Scientist: A tryptophan, with its broad indole ring, stands out in one helix of our target, the GcrA cell cycle regulator from Halomonas.

The target sequence is MASNREWTTIEVATLRHGYERGLSAQCIGDMLGRTKGSVHRMASKLGIRSARSDPRVAVEAFLKQQGKPLSEVIDWYQSRALARCDLAADIGIDGATLKRFIPPDVWQSWPHYTIGRQLAAEQRRA

The starting minibinder, of 89 residues, is SAERDIFLLVQVSERDGRRVAEAHPLRRSDVRAEARRRGDEVEVTVQPGEREPRRFVFPAADVDSATAPEGERGMLLRLDENLERRPLR

Modelled complex:
């Protein structure tokens, strides 16, 4: 049995606050010493919905964590030769979803995988 | 390592018309934590094991985030073994 441990009021509060702020079930599980599945099941049992299910919330939560607007975040990723898929992964959404938040001219000018991966590998060697 | 990180829920709630701050360690049983509201700030003291306690000061607005209904507001905090703040994922 993975766990027979009852959820405390503090653990439920942590789940509620975390989900409201767009943290993943994995992140909350790491905080509580519980599995991702256990977190998901308890949220379902109590009717606590993740803000992460709305991509707008996921992007906003990421930008709050970064402390700057999306345009500056994009500039940072581009300055480090990171691809748009890297930003999508860091936010926790897919690339098609991320595309909807980015002006088309910025998106089209943003390099694909090859250059970003090559430069990042060279920087890790330095 | 991440297993040794300290996770806290810091809350401000109203009790009998007064605003009370609390700090709750979420994982490690050897961690003691206290919170105290001082005007527009929340002071959090964290003591792992028998080490010297370390104090943190946060704006009350960071702890009393407006997204929680019915006064269930709080801040989630992650500290490494050096008691330096780490981001949540």
């Amino acid at each position: 049995m993975a766990s027979n441990r009852e959820w405390t009021t503090i653990e439920v509060a942590t789940l509620r606050h975390g989900y409201e702020r767009g943290l993943s079930a994995q992140c909350i599980g790491d905080m509580l010493g519980r599995t991702k599945g256990s977190v998901h099941r308890m949220a379902s049992k109590l009717g606590i919905r993740s803000a992460r299910s709305d991509p707008r919330v996921a992007v906003e939560a990421f930008l709050k964590q970064q402390g700057k607007p999306l345009s500056e975040v994009i500039d940072w990723y581009q300055s480090r030769a990171l691809a748009r898929c890297d930003l999508a992964a860091d936010i926790g959404i897919d690339g098609a979803t991320l595309k909807r938040f980015i002006p088309p001219d910025v998106w089209q000018s943003w390099p694909h995988y090859t250059i970003g991966r090559q430069l990042a590998a060279e920087q890790r060697r330095a | 390592s991440a297993e040794r990180d300290i996770f806290l829920l810091v809350q401000v709630s109203e009790r009998d018309g007064r605003r009370v701050a609390e700090a709750h360690p979420l994982r490690r049983s050897d961690v003691r934590a206290e919170a105290r509201r001082r005007g527009d700030e929340v002071e959090v003291t964290v003591q792992p094991g028998e080490r010297e306690p370390r104090r943190f000061v946060f704006p009350a607005a960071d702890v009393d985030s407006a997204t929680a209904p019915e006064g269930e507001r709080g801040m989630l905090l992650r500290l490494d073994e050096n008691l330096e703040r780490r981001p949540l994922r």

Colleague: Every structure and effect here is computed by a predictive model, and none is measured.

Scientist: If binder histidine 24 were changed to proline, would the design be expected to lose grip?

Colleague: Yes, its predicted grip loosens. Proline may disturb the second strand, where this residue sits, but neither design is placed reliably on the target, so contacts can't explain it.

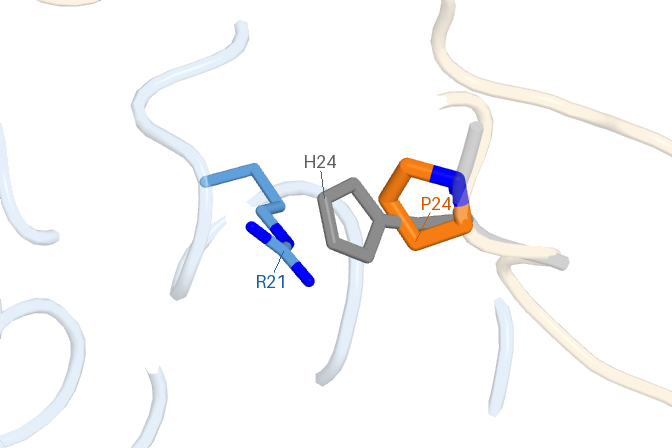
Histidine 24 to proline, overlaid on the new pose, with the old side chain gray, the new one orange and target Arg21 blue. The close-ups each come from a single predicted structure, whose polar contacts are dashed; only those that persist from model to model count as bonds in the text.

Scientist: Would the predictions prefer leucine 88 to glutamine over the running best, still our starting design?

Colleague: No, neither is predicted to bind better. This loop position turns polar, and the docking stays uncertain.

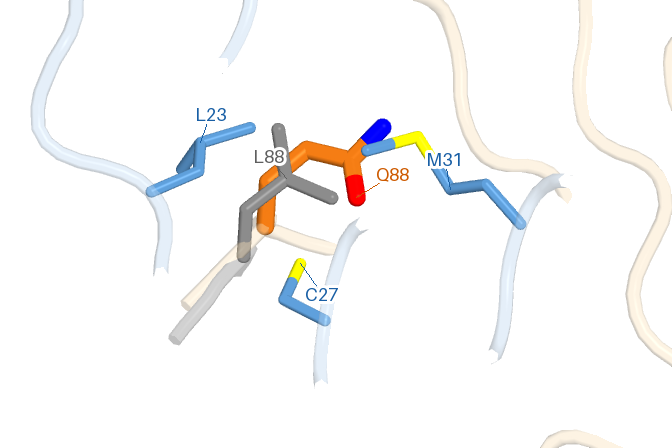
Leucine 88 to glutamine, with target Leu23, Cys27 and Met31.

Scientist: Can you tell me whether leucine 88 to phenylalanine weakens predicted binding?

Colleague: It comes out about equivalent. An aromatic ring in that loop doesn't settle the binder's placement either.

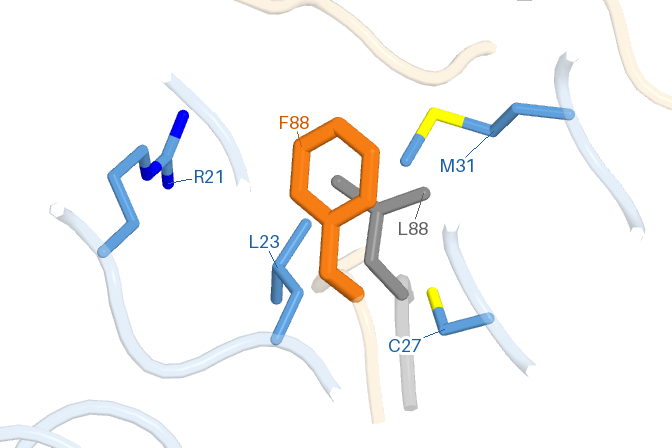
Leucine 88 to phenylalanine, with target Arg21, Leu23, Cys27 and Met31.

Scientist: Is arginine 89 to lysine modelled as worse at binding?

Colleague: No, they're comparable. The binder's last residue keeps its positive charge, and no dependable arrangement emerges.

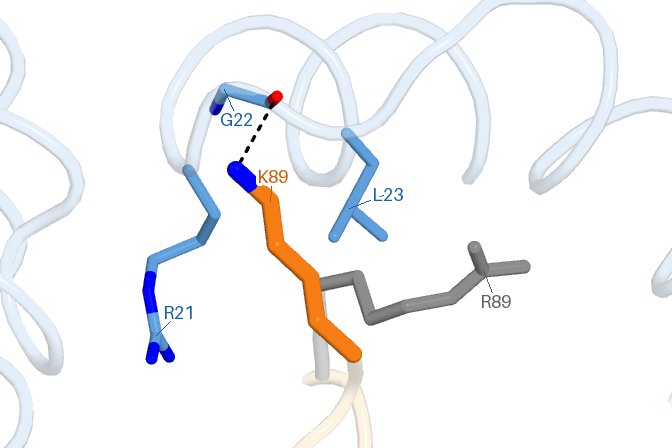
Arginine 89 to lysine, overlaid on the new pose, with target Arg21, Gly22 and Leu23.

Scientist: Would histidine 24 to glutamate loosen the modelled grip?

Colleague: Yes, it would. The second strand gains a negative charge, but without a trustworthy complex the cause is unclear.

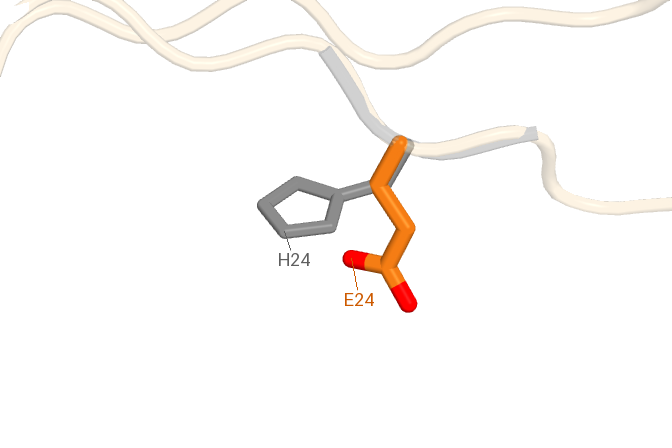
Histidine 24 to glutamate, overlaid on the new pose, with no target residue close enough to draw.

Scientist: Would alanine 68 to leucine be preferred over the running best?

Colleague: No, the running best is predicted to bind better. This loop gains greasy bulk, with no reliable contacts to explain the loss.

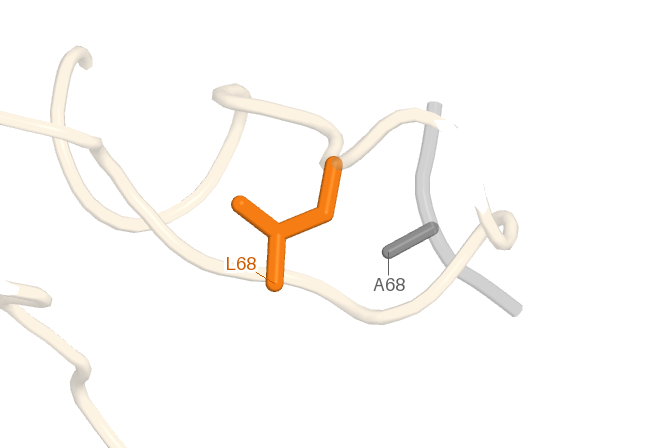
Alanine 68 to leucine, overlaid on the new pose, with no target residue in range.

Scientist: I wonder whether histidine 24 to phenylalanine makes a weaker binder in the model.

Colleague: Yes, a weaker one, still without a clear placement. Proline, glutamate and phenylalanine all lose, suggesting that histidine's particular shape and polarity suit this strand.

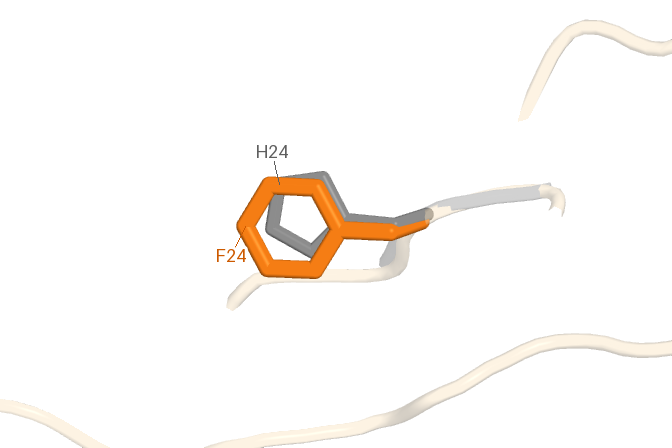
Histidine 24 to phenylalanine, overlaid on the new pose, with no target residue nearby.

Scientist: Is predicted binding worse with threonine 67 to arginine?

Colleague: No, it's about the same. A long, positive side chain in this loop leaves the docking unresolved.

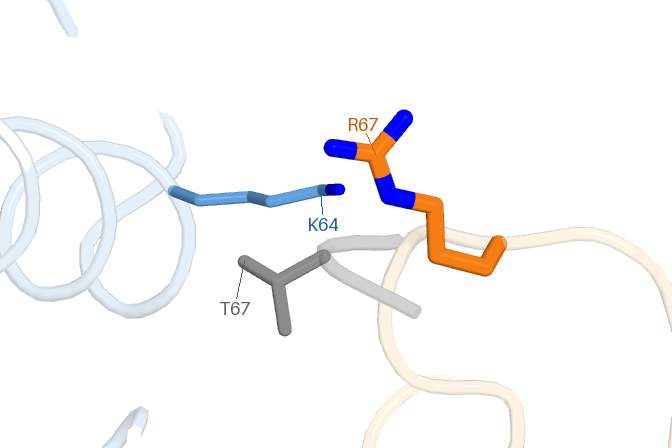
Threonine 67 to arginine, overlaid on the new pose, with target Lys64.

Scientist: With arginine 89 to tyrosine, would the expected grip slip?

Colleague: No, it stays much the same. Trading charge for a ring at the binder's tail still gives no definite interface.

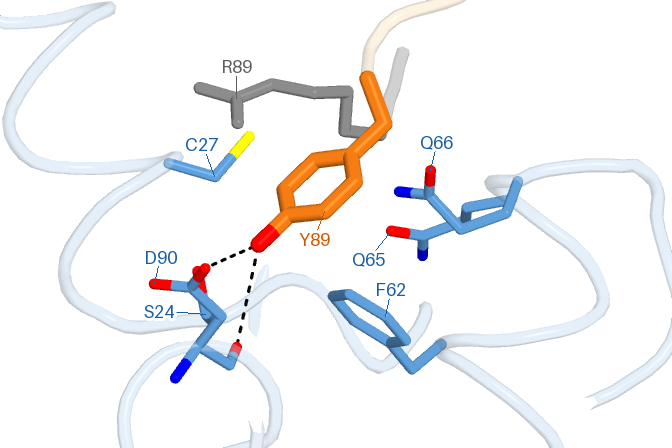
Arginine 89 to tyrosine, overlaid on the new pose, with target Ser24, Cys27, Phe62, Gln65, Gln66 and Asp90.

Scientist: Would arginine 73 to tyrosine be favored for engaging the target?

Colleague: Yes, it's predicted to bind better, and becomes the running best. The binder now takes a definite position, with this loop tyrosine just grazing target His17, Lys64 and Gln65. Such light contact hardly explains the gain; removing a positive charge near that lysine may contribute.

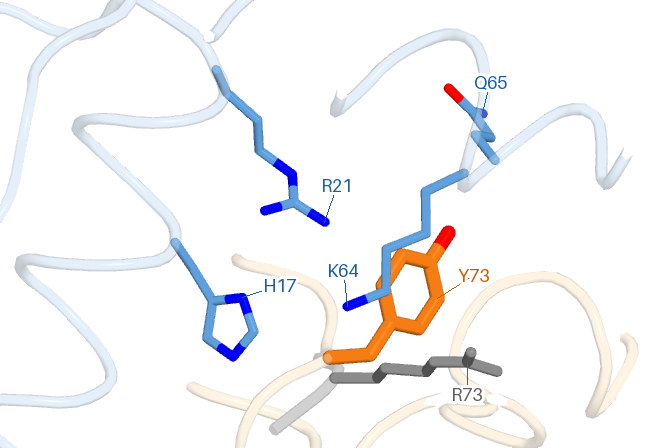
Arginine 73 to tyrosine, overlaid on the new pose, with target His17, Arg21, Lys64 and Gln65.

Scientist: On that background, does phenylalanine 7 to lysine weaken computed binding?

Colleague: Yes, greatly. The phenylalanine, on the first strand, rests against target Met31, whereas the mutant has no reliable placement. A charged amine is probably a poor substitute for a ring against nonpolar methionine.

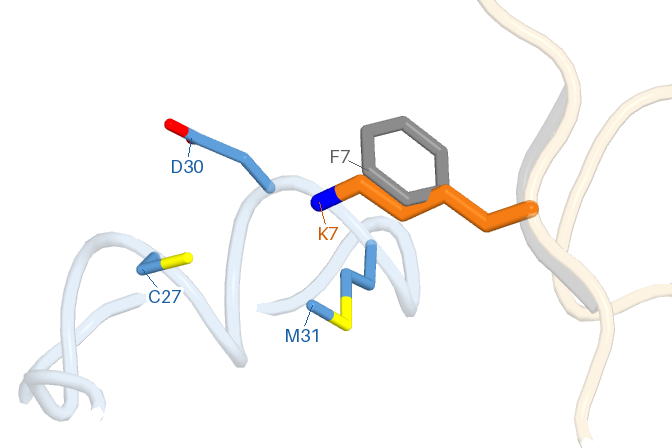
Phenylalanine 7 to lysine, overlaid on the earlier pose, with target Cys27, Asp30 and Met31.

Scientist: Is aspartate 62 to glycine expected to bind worse than the running best?

Colleague: No, far better, and it's carried forward with Tyr73. The loop aspartate has no consistent partner, and glycine only brushes target Gln65 and Gln66. But the binder shifts: its Asp40 now hydrogen-bonds to target Trp76, while its Glu41 lies against that tryptophan and forms a salt bridge with target Arg80. Glycine's flexibility, or the loss of a charge, may permit this new seating.

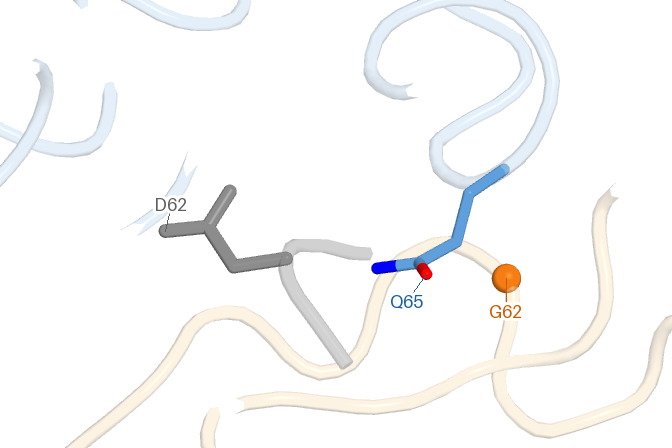
Aspartate 62 to glycine, overlaid on the new pose, with target Gln65.

Scientist: Would glutamate 41 to arginine cost any predicted grip?

Colleague: Yes, a great deal. On the fourth strand, glutamate meets target Trp76 and pairs with Arg80. Arginine instead brings positive charge close to that target arginine, probably repelling it. Binder Arg89 also loses its contact with target Leu23.

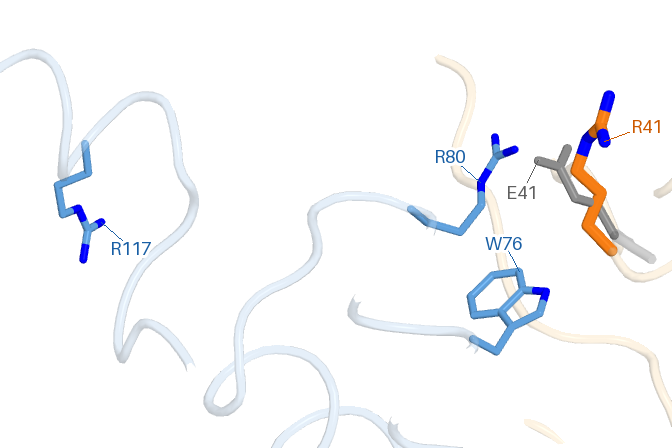
Glutamate 41 to arginine, with target Trp76, Arg80 and Arg117.

Scientist: Would proline 59 to aspartate be the preferred design?

Colleague: No, the running best is predicted to bind far better. This fifth-strand proline nestles against target Gln66, Trp76 and Tyr77; with aspartate, the docking becomes uncertain. That largely aromatic patch likely suits a rigid, nonpolar ring better than a carboxylate that needs water around it.

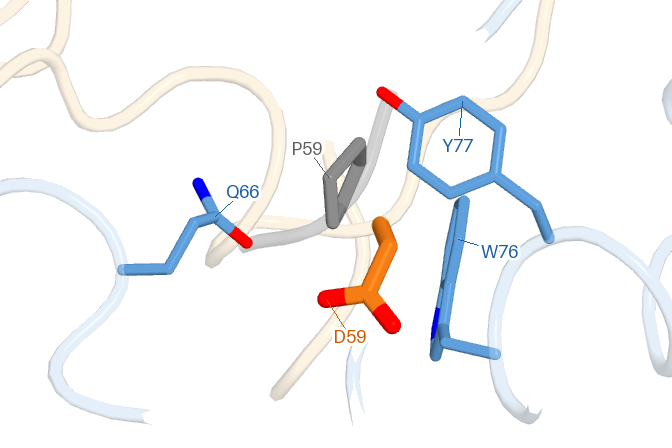
Proline 59 to aspartate, overlaid on the earlier pose, with target Gln66, Trp76 and Tyr77.

Scientist: Might leucine 9 to valine weaken the modelled binding?

Colleague: Yes, it does. From the first strand, leucine presses against target Ile10 and Ala13, while valine only skims Ile10 and Thr14. The shorter side chain seems to lack the reach, and a new contact between binder Leu26 and target Met31 doesn't compensate.

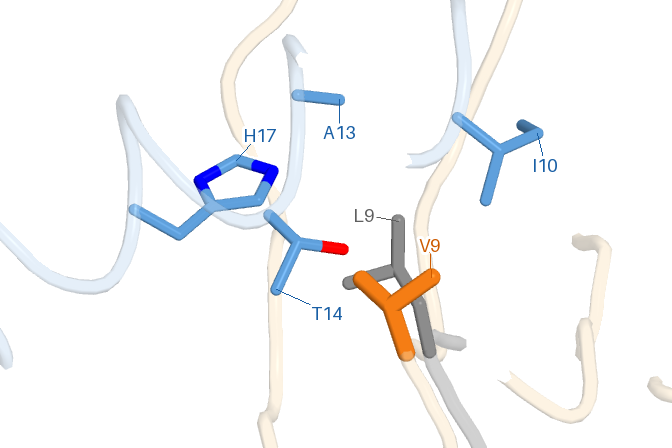
Leucine 9 to valine, with target Ile10, Ala13, Thr14 and His17.

Scientist: Is glycine 74 to phenylalanine a worse binder by prediction?

Colleague: Yes, worse. This loop glycine hydrogen-bonds through its backbone to target Arg21 and Gln65. Phenylalanine keeps only the Gln65 bond, though it leans on target His17 and Arg21, and binder Leu26 and Pro87 gain contacts with target Met31 and Asp94, respectively. The added packing apparently can't replace the lost bond or glycine's backbone freedom.

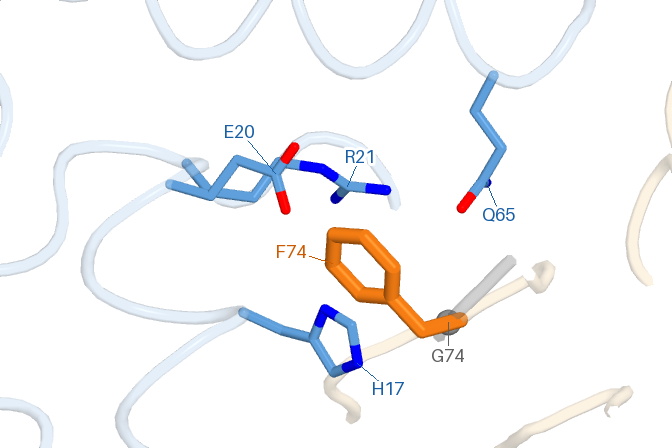
Glycine 74 to phenylalanine, with target His17, Glu20, Arg21 and Gln65.

Scientist: If we changed arginine 85 to isoleucine, would the computed grip loosen?

Colleague: Yes, sharply. The loop arginine lies along target Asp86 and forms salt bridges with it and Asp90, whereas isoleucine finds no lasting partner. The binder shifts, and its Asp40 and Glu41 lose links to the target's Trp76 and Arg80 patch. Charge pairing here seems to steady the wider interface.

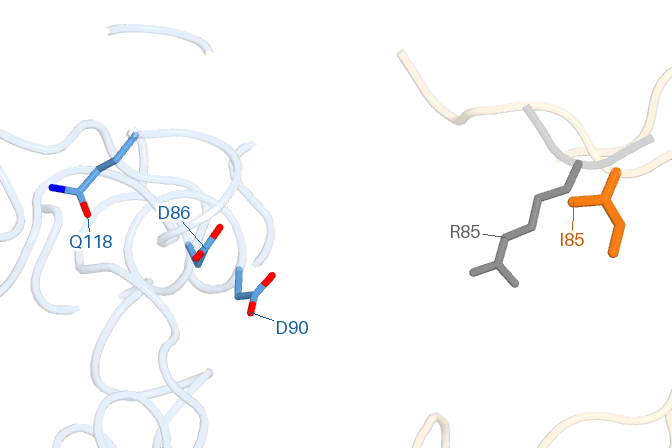
Arginine 85 to isoleucine, with target Asp86, Asp90 and Gln118.

Scientist: Would glutamine 11 to isoleucine be favored over the running best?

Colleague: No, the running best has better predicted binding. This first-strand glutamine lightly touches target Ile10 and Ala13, and isoleucine holds no regular contact. Binder Arg27 gains packing against target Met31, but binder Leu76 comes away from target His17, so the loss may be indirect.

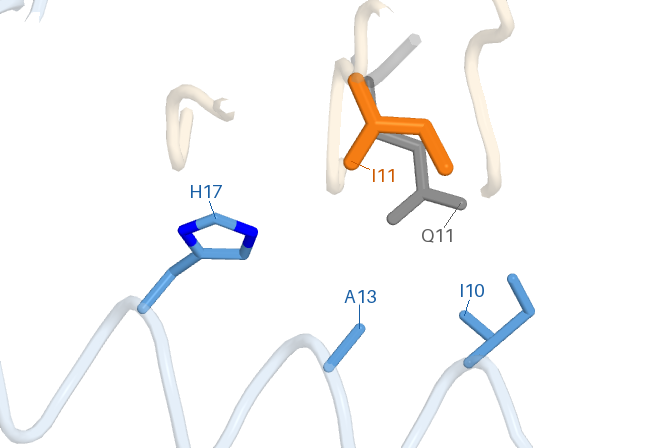
Glutamine 11 to isoleucine, with target Ile10, Ala13 and His17.

Scientist: Can you say whether leucine 9 to asparagine is predicted to weaken binding?

Colleague: Yes, by a large margin. Asparagine still meets target Ile10 and adds a hydrogen bond to Thr14, but gives up Ala13. Binder Leu26 trades target Thr14 for Met31, binder Tyr73 trades target Gln65 for Arg16 and His17, and binder Gly74 loses its bond to target Arg21. Taken with valine, this suggests the position needs both reach and nonpolar character.

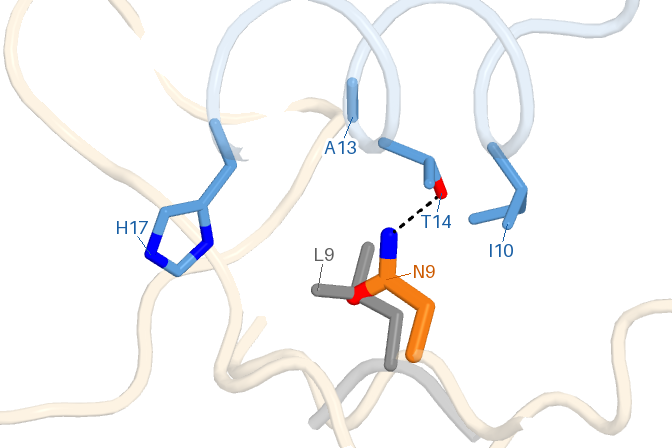
Leucine 9 to asparagine, with target Ile10, Ala13, Thr14 and His17.

Scientist: Which design comes out best overall?

Colleague: The mutant combining arginine 73 to tyrosine with aspartate 62 to glycine. It's predicted to bind far better than the start, with a confidently modelled interface.

Its sequence is SAERDIFLLVQVSERDGRRVAEAHPLRRSDVRAEARRRGDEVEVTVQPGEREPRRFVFPAAGVDSATAPEGEYGMLLRLDENLERRPLR

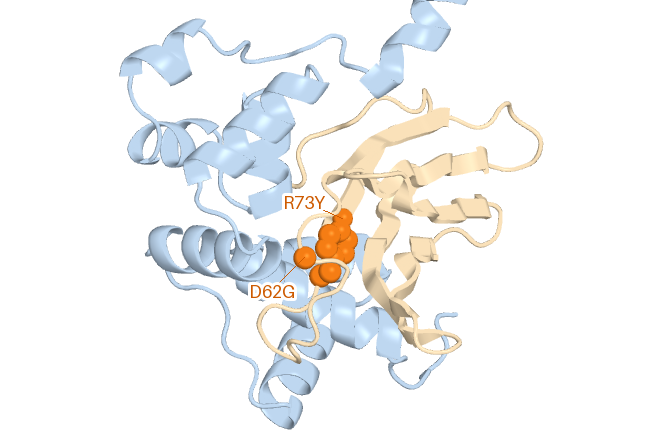
The final complex, with the target pale blue, the binder pale orange and the substituted Gly62 and Tyr73 as orange spheres.

Scientist: So what does this target want from a binder?

Colleague: The predictions favor nonpolar packing combined with matched charges. Binder Phe7 covers target Met31, binder Leu9 reaches target Ile10 and Ala13, and binder Pro59 fits against target Trp76 and Tyr77. An acid at binder position 41 complements target Arg80, while arginine at 85 pairs with target Asp86 and Asp90. Binder Met75 and Leu76 add packing, though no substitution tests them.

In the binder's loops, the predictions favor glycine at 62 and 74 and tyrosine at 73. They also support keeping its Gln11 and His24, both beside target Ile10, although the evidence for histidine comes from uncertainly docked designs. They disfavor charge at 7 or 59, a shorter or polar side chain at 9, positive charge at 41, bulk at 74 and loss of the charge at 85.